The target was a PIN domain-containing protein from Bacillales.

Target sequence: MYRKKGRKRLMLDSNLIKQLIKERSELHLNDPKGYDFWERLTELLSANTLETIEFFEACTEQEAYWLSEIFEDISARVNSRDFIECIKRVDRKYPELQLSKDIRVAEDFMDRT

Starting antibody Fv, numbered sequentially along each chain: VH: QVQLQESGPGLVKPSETLSLTCTVSGFYFIRDSIHWVRQAPGKGLEWLGVIKRSDRTRYNTPFTSRLTISVDTSKNQFSLKLSSVTAADTAVYYCARAGYDIIDHWGQGTLVTVSS VL: EIVLTQSPDFQSVTPKEKVTITCRASQSIDNDLHWYQQKPDQSPKLLIKHASTLESGIPSRFSGSGSGTDFTLTINSLEAEDAATYYCQQDYRFPFTFGQGTKLEIK

Folding the sequences together gives this model.
Amino acid sequence: MYRKKGRKRLMLDSNLIKQLIKERSELHLNDPKGYDFWERLTELLSANTLETIEFFEACTEQEAYWLSEIFEDISARVNSRDFIECIKRVDRKYPELQLSKDIRVAEDFMDRT
Amino acid sequence: QVQLQESGPGLVKPSETLSLTCTVSGFYFIRDSIHWVRQAPGKGLEWLGVIKRSDRTRYNTPFTSRLTISVDTSKNQFSLKLSSVTAADTAVYYCARAGYDIIDHWGQGTLVTVSS
Amino acid sequence: EIVLTQSPDFQSVTPKEKVTITCRASQSIDNDLHWYQQKPDQSPKLLIKHASTLESGIPSRFSGSGSGTDFTLTINSLEAEDAATYYCQQDYRFPFTFGQGTKLEIK
Repeated sequence: MYRKKGRKRLMLDSNLIKQLIKERSELHLNDPKGYDFWERLTELLSANTLETIEFFEACTEQEAYWLSEIFEDISARVNSRDFIECIKRVDRKYPELQLSKDIRVAEDFMDRT
Repeated sequence: QVQLQESGPGLVKPSETLSLTCTVSGFYFIRDSIHWVRQAPGKGLEWLGVIKRSDRTRYNTPFTSRLTISVDTSKNQFSLKLSSVTAADTAVYYCARAGYDIIDHWGQGTLVTVSS
Repeated sequence: EIVLTQSPDFQSVTPKEKVTITCRASQSIDNDLHWYQQKPDQSPKLLIKHASTLESGIPSRFSGSGSGTDFTLTINSLEAEDAATYYCQQDYRFPFTFGQGTKLEIK
């Protein structure tokens, strides 16, 4: 098993992700520019499942709120039960967000077996 | 506000492809989806499928081999194609918008009759 | 697939009366059940979302209740314009499904 920092230097850029979330939060919820935000964040958070899980384990409530918009898109790309279990832990950590529906939709967009 | 308008031929011959367009006007939300629902004369509502984003579709089980839902994002136009139609596909076809997955706006519907 | 079964299929009703329509899901769907009204030759119209939340612009005589598998639409004082077919619909999981409909007519 390779150490995540020592082999590739490929790291999820958490500062960029946090900045993009902040910029998304400054748009009206229904602003069409949100598509650019959505696409960019999905790409970043689908590149490495383990790093994505690490980001979600440390994310704030506000970050979880905005990222819930793309749970289904990340799930469709990473196709990972571990990711689904991760966002269930986020829901338990921030129960006021009521993410159970977003998580069911994300689960539904995994590949079938 | 959101408005949806279905259009297409009213008559389609058996075995051919039914092709419909839904033009959407008003504000299109990034979390929105477009659903297609049909209703045979005198019958109930039947969910056909959905498109979310530009590329994520789900189809009702009986239609998975015959149905294609797509979008031209430059025109805010959604399309439905149903191949190999029979008289059983005669129905009013609706497109509908869902905000946060709740279908809350419906087009007027367009009747498609499958007849030889 | 989640099957929604409505009762009754048809009801003839006197104005001002209370009307109750039920919808039963074949498995738990939490509160992911919505009610639609469809008048003859019209598109469906959303009445109730999430089992109990009244859609904006819908008269307060309409109400919804239930969760899990058993849901109820209530019209507390029926008006003539309420003659329509009513459908429940679930969006808990794909494929989305509708109940078979309940047709209300005025006596």

All structures and binding effects here were computed rather than measured.

## Heavy-chain R56K

We begin with heavy-chain R56K. The arginine formed a salt bridge with target D73, rested against F109 and lay near the like-charged R77. The mutant was predicted to bind about as tightly as the starting design, which remained the current lead.

Lysine paired with target E72 and D73 and still touched F109, while light-chain D91 lost a backbone hydrogen bond to target K101. Either positive side chain apparently suited this acidic patch.

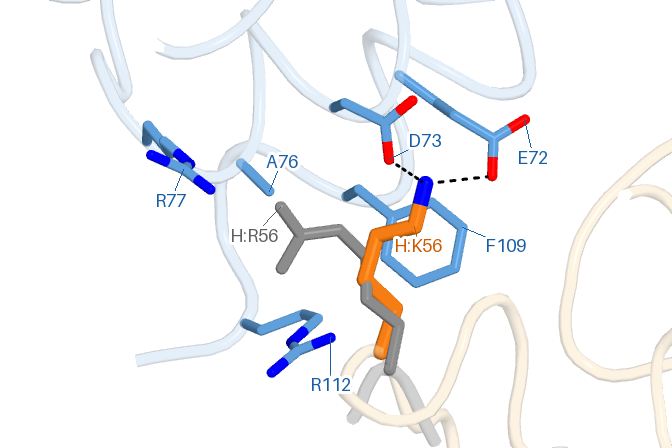
Heavy-chain R56K near target E72, D73 and F109, with the old side chain gray, the new one orange and target residues blue. These views use one predicted model apiece and draw its polar contacts as dashes; the text counts only contacts that most of the models share.

## Heavy-chain K52N

In the same loop, CDR-H2, K52N replaced a lysine that paired with target E72 and leaned on F109. The substitution was expected to weaken binding and was dropped.

No reliable bound structure emerged, but a shorter, neutral asparagine could not supply the salt bridge, which may explain the loss.

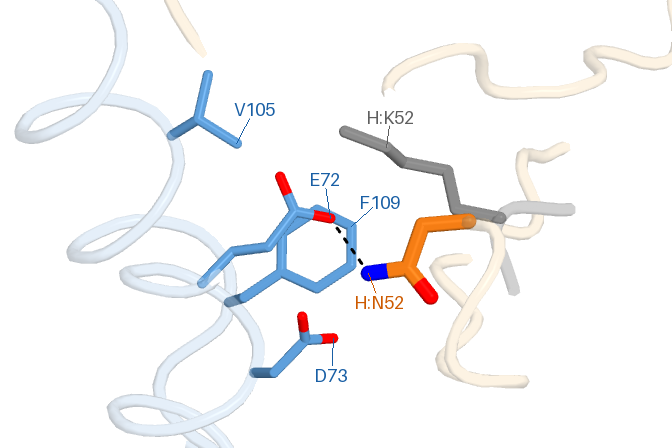
Heavy-chain K52N beside target E72, D73 and F109.

## Light-chain F94Y

Over in CDR-L3, F94Y added a hydroxyl to a ring that lay against target F109. In the predictions it appeared to boost binding, and this mutant became the current lead.

Tyrosine kept that contact and gained a backbone hydrogen bond to target D108. The bond may have helped, although the contacts showed no direct role for the hydroxyl.

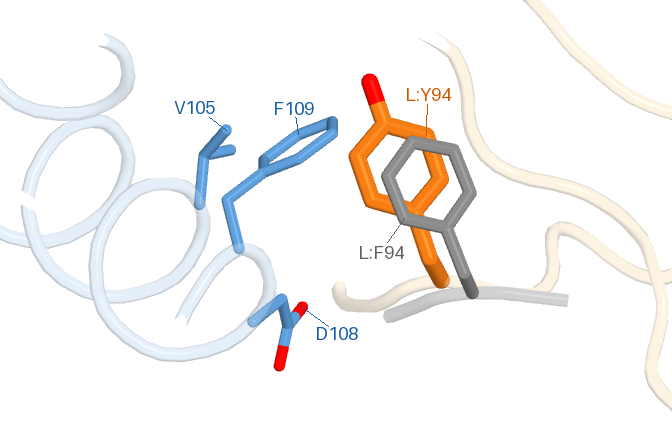
Light-chain F94Y with target V105, D108 and F109.

## Heavy-chain K52R

Back at heavy-chain position 52, K52R exchanged the lysine, still paired with target E72, for arginine. With this swap the antibody ended up a stronger predicted binder, and the substitution was carried forward.

Arginine kept the salt bridge and reached target F109. Heavy-chain R56 and R58 gained salt bridges to target E72 and D108, respectively, while light-chain R93 and Y94 lost their bonds to D108. Given the asparagine result, positive charge probably mattered, with arginine's broad, flat tip adding useful packing.

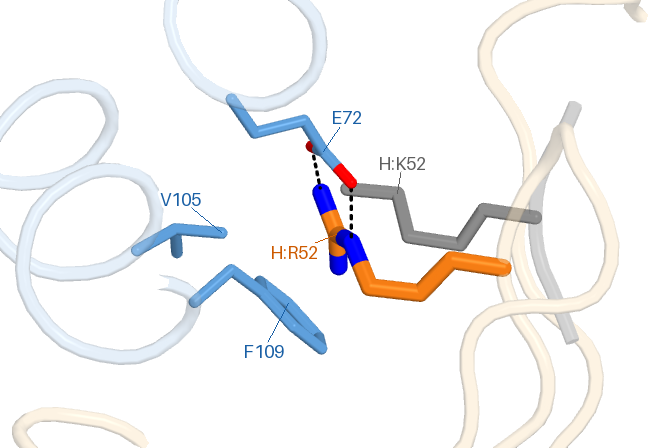
Heavy-chain K52R with target E72, V105 and F109.

## Light-chain Y92I

Next came light-chain Y92I. The tyrosine lay along target R104 and made a backbone hydrogen bond to it. In silico, affinity declined sharply relative to the current lead, so tyrosine stayed.

Isoleucine still touched R104 but lacked the hydrogen bond, and heavy-chain R56 lost its packing against target D73. A flat aromatic ring likely supported the target arginine better than a branched aliphatic group.

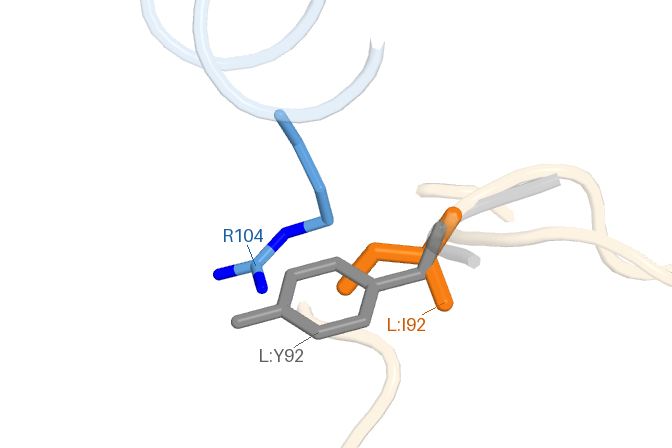
Light-chain Y92I next to target R104.

## Heavy-chain R31T+R52V

R31T+R52V changed two heavy-chain arginines together. R31 touched target L29, W38 and E69, while R52 paired with target E72 and contacted F109. The modelled complex held together far less tightly than the current lead's, and the pair was discarded.

The mutant could not be placed on the target with confidence. Losing positive charge opposite the target's glutamates was a plausible cause, but neither substitution could be blamed individually from this result.

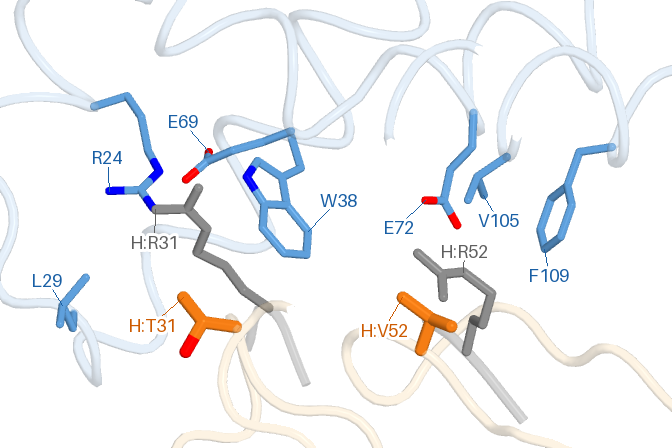
Heavy-chain R31T+R52V among target L29, W38, E69, E72 and F109.

## Heavy-chain Y100K

In CDR-H3, Y100K replaced a tyrosine that only grazed target L29. It was expected to improve binding and joined the current lead.

Lysine formed a salt bridge with target D102, although heavy-chain R52 lost its packing against target E72. The gain probably came from giving an underused position a charged partner.

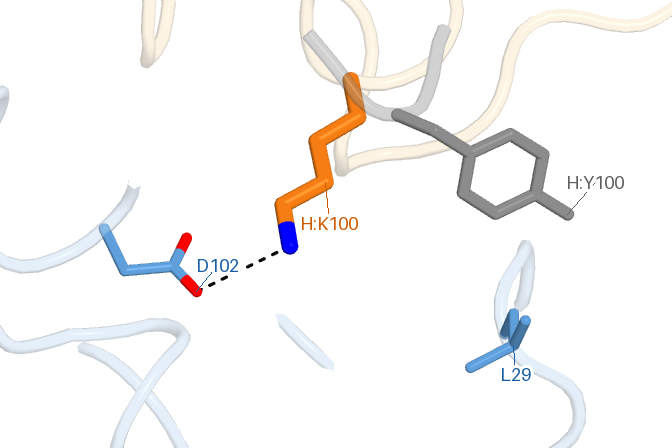
Heavy-chain Y100K with target L29 and D102.

## Heavy-chain R56Y

R56Y put a ring in place of the heavy-chain arginine that by now bridged target E72 and D73 and touched F109. In the calculations it appeared to compromise binding severely, and it was set aside.

Tyrosine retained only the F109 contact. Other changes included the loss of the bridge from heavy-chain K100 to target D102, and new contacts between heavy-chain I30 and target N30. Aromatic packing apparently could not replace the charge that lysine had preserved here.

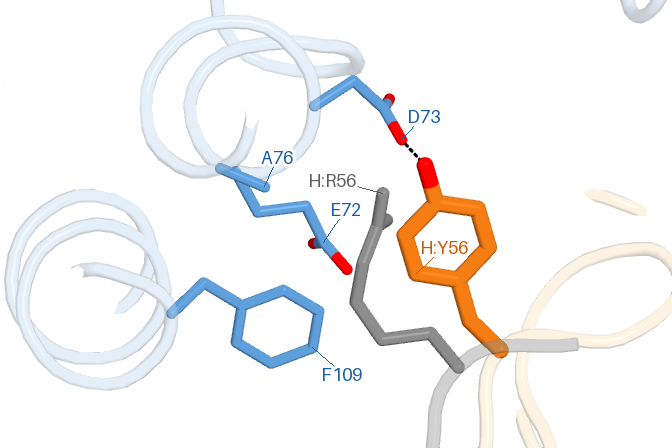
Heavy-chain R56Y near target E72, D73 and F109.

## Heavy-chain S54D + light-chain Y94V

This mutant spanned both chains. Heavy-chain S54D replaced a serine that just brushed target Y35, and light-chain Y94V replaced the tyrosine resting on target F109. With both swapped in, the antibody came out a stronger predicted binder and became the current lead.

Valine touched target F109 and restored the backbone hydrogen bond to D108. Heavy-chain R58 gained contacts with target M110 and R112 but lost its salt bridge to D108. The new aspartate sat near target D73, a normally repulsive pairing that did not explain the gain. Local readjustment may have helped, but neither substitution was tested alone.

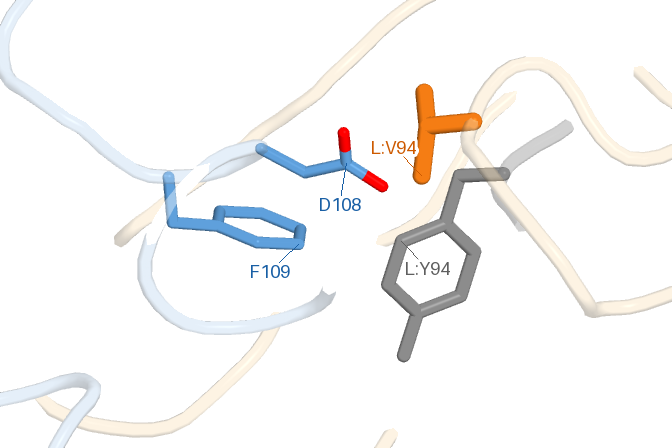
Light-chain Y94V beside target D108 and F109.

## Heavy-chain R56T

R56T introduced a small polar residue where the heavy-chain arginine still paired with target E72 and D73 and lay against F109. Computed affinity fell far below that of the current lead, so arginine remained.

The bound arrangement was uncertain. Still, with lysine tolerated and both tyrosine and threonine costly, this position seemed to need a long, positive side chain.

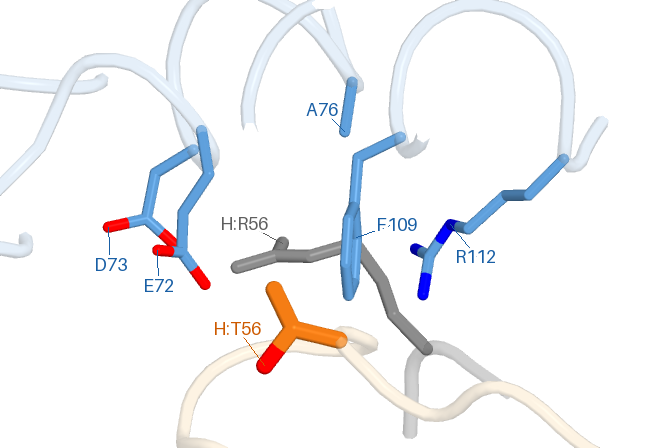
Heavy-chain R56T with target E72, D73 and F109.

## Heavy-chain I30F

In CDR-H1, I30F enlarged a side chain nestled against target Y35 and W38. The mutant was predicted to bind about as tightly as the current lead and was not adopted.

Phenylalanine kept those neighbours and also reached target P32. Either hydrophobic residue seemed adequate for this aromatic patch, and extra contact brought no clear benefit.

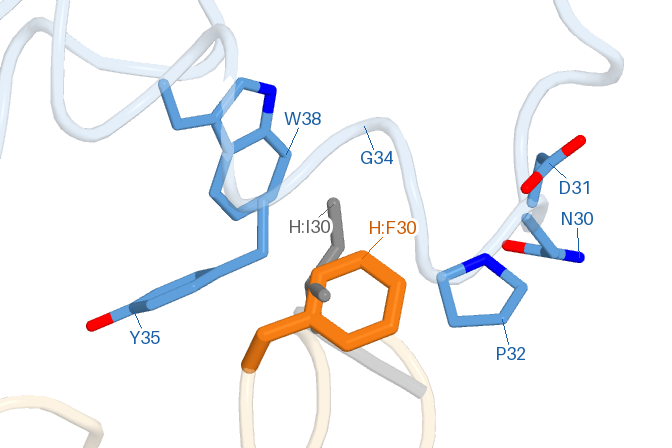
Heavy-chain I30F near target P32, Y35 and W38.

## Heavy-chain R53H

Heavy-chain R53H replaced an arginine that bridged target E72 and D73, hydrogen-bonded to the E69 backbone and pressed against W38. It was expected to weaken binding greatly and was rejected.

There was no dependable structure to inspect. Histidine, shorter and mostly uncharged at neutral pH, presumably could not span the same partners.

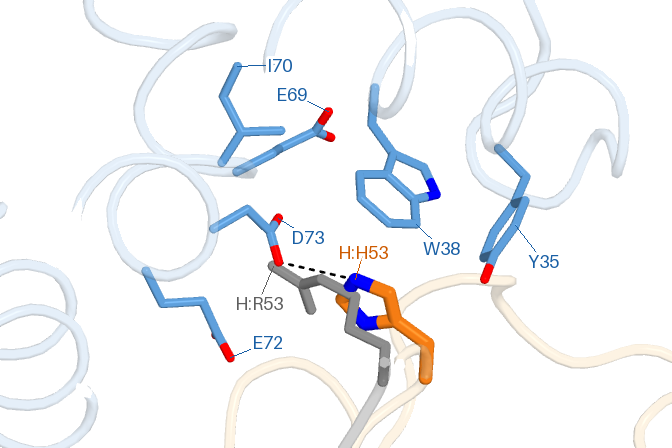
Heavy-chain R53H among target W38, E69, E72 and D73.

## Heavy-chain R58L

Further along CDR-H2 came R58L. The arginine hydrogen-bonded to the backbone of target D108 and M110 and touched F109 and the like-charged R112. In the modelling, leucine appeared to compromise binding badly, and the current lead stood.

Leucine contacted target D108, F109 and R112 without the hydrogen bonds, and light-chain V94 lost its hold on target D108 and F109. Those interactions probably outweighed any relief from charge repulsion.

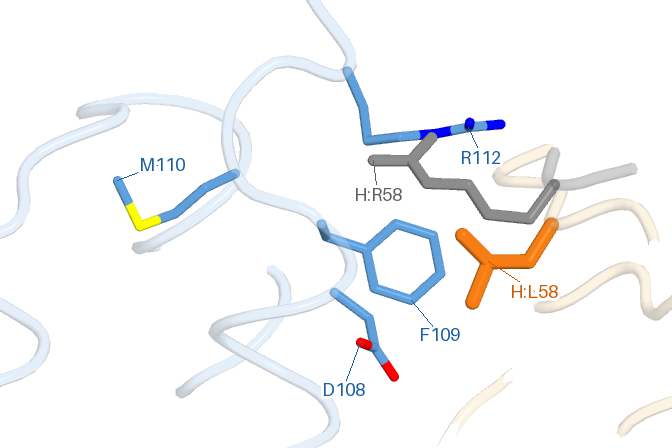
Heavy-chain R58L with target D108, F109, M110 and R112.

## Heavy-chain R31V

R31V shortened the heavy-chain arginine that lay across target L29 and W38, paired with E69 and sat near R24. The swap left a much weaker predicted binder and was not kept.

Valine made no consistent contact with the target, suggesting that reach and charge both mattered. That also fitted the earlier double mutant, which had threonine here.

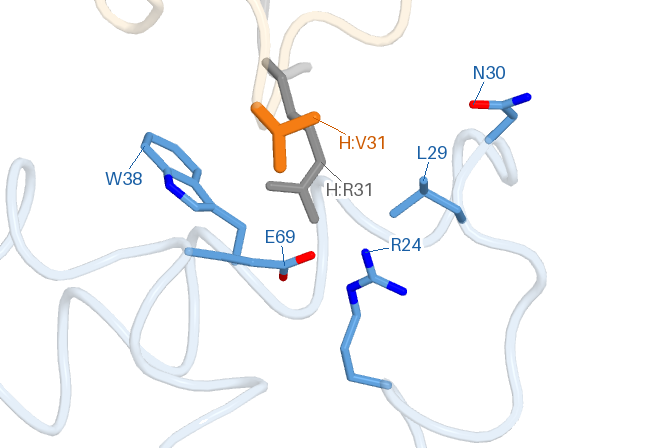
Heavy-chain R31V near target R24, L29, W38 and E69.

## Light-chain D32Y

In CDR-L1, D32Y replaced an aspartate that formed a salt bridge with target R104. In silico, affinity declined relative to the current lead, and aspartate was retained.

Tyrosine lay against target K101 and R104, but the salt bridge disappeared, as did the one from light-chain D30 to R104. This basic patch seemed to prefer negative charge to added bulk.

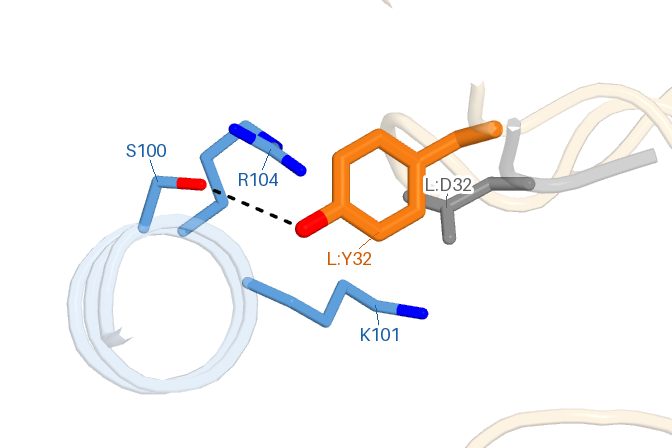
Light-chain D32Y beside target S100, K101 and R104.

## What the predictions favored

The best design of the series differed from the start by heavy-chain K52R+S54D+Y100K and light-chain F94V, and was predicted to bind far better.

Its sequence: VH: QVQLQESGPGLVKPSETLSLTCTVSGFYFIRDSIHWVRQAPGKGLEWLGVIRRDDRTRYNTPFTSRLTISVDTSKNQFSLKLSSVTAADTAVYYCARAGKDIIDHWGQGTLVTVSS VL: EIVLTQSPDFQSVTPKEKVTITCRASQSIDNDLHWYQQKPDQSPKLLIKHASTLESGIPSRFSGSGSGTDFTLTINSLEAEDAATYYCQQDYRVPFTFGQGTKLEIK

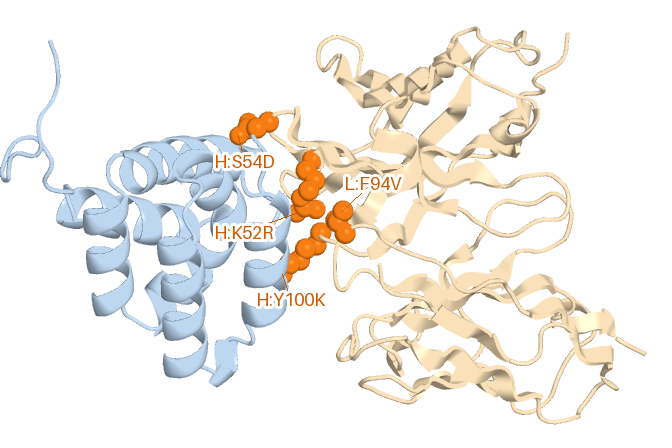
The whole final complex, with the target pale blue, the binder pale orange and side chains that differ from the start as orange spheres.

So what did this target want? Above all, the predictions favored long, positive heavy-chain side chains facing its acidic residues: arginine at 31, 52 and 53 and arginine or lysine at 56 around target E69, E72 and D73, plus lysine at 100 opposite target D102. Heavy-chain 58 favored arginine, probably for its hydrogen bonds to the target backbone, while heavy-chain 30 accepted either isoleucine or phenylalanine.

On the light chain, the predictions favored aspartate at 32 and tyrosine at 92 around target R104. Light-chain 94 suited a residue that could rest on target F109, with tyrosine preferred to phenylalanine and valine supported only alongside heavy-chain S54D.

The substitutions to avoid were those that gave up salt bridges or hydrogen bonds for short, neutral side chains or for packing alone.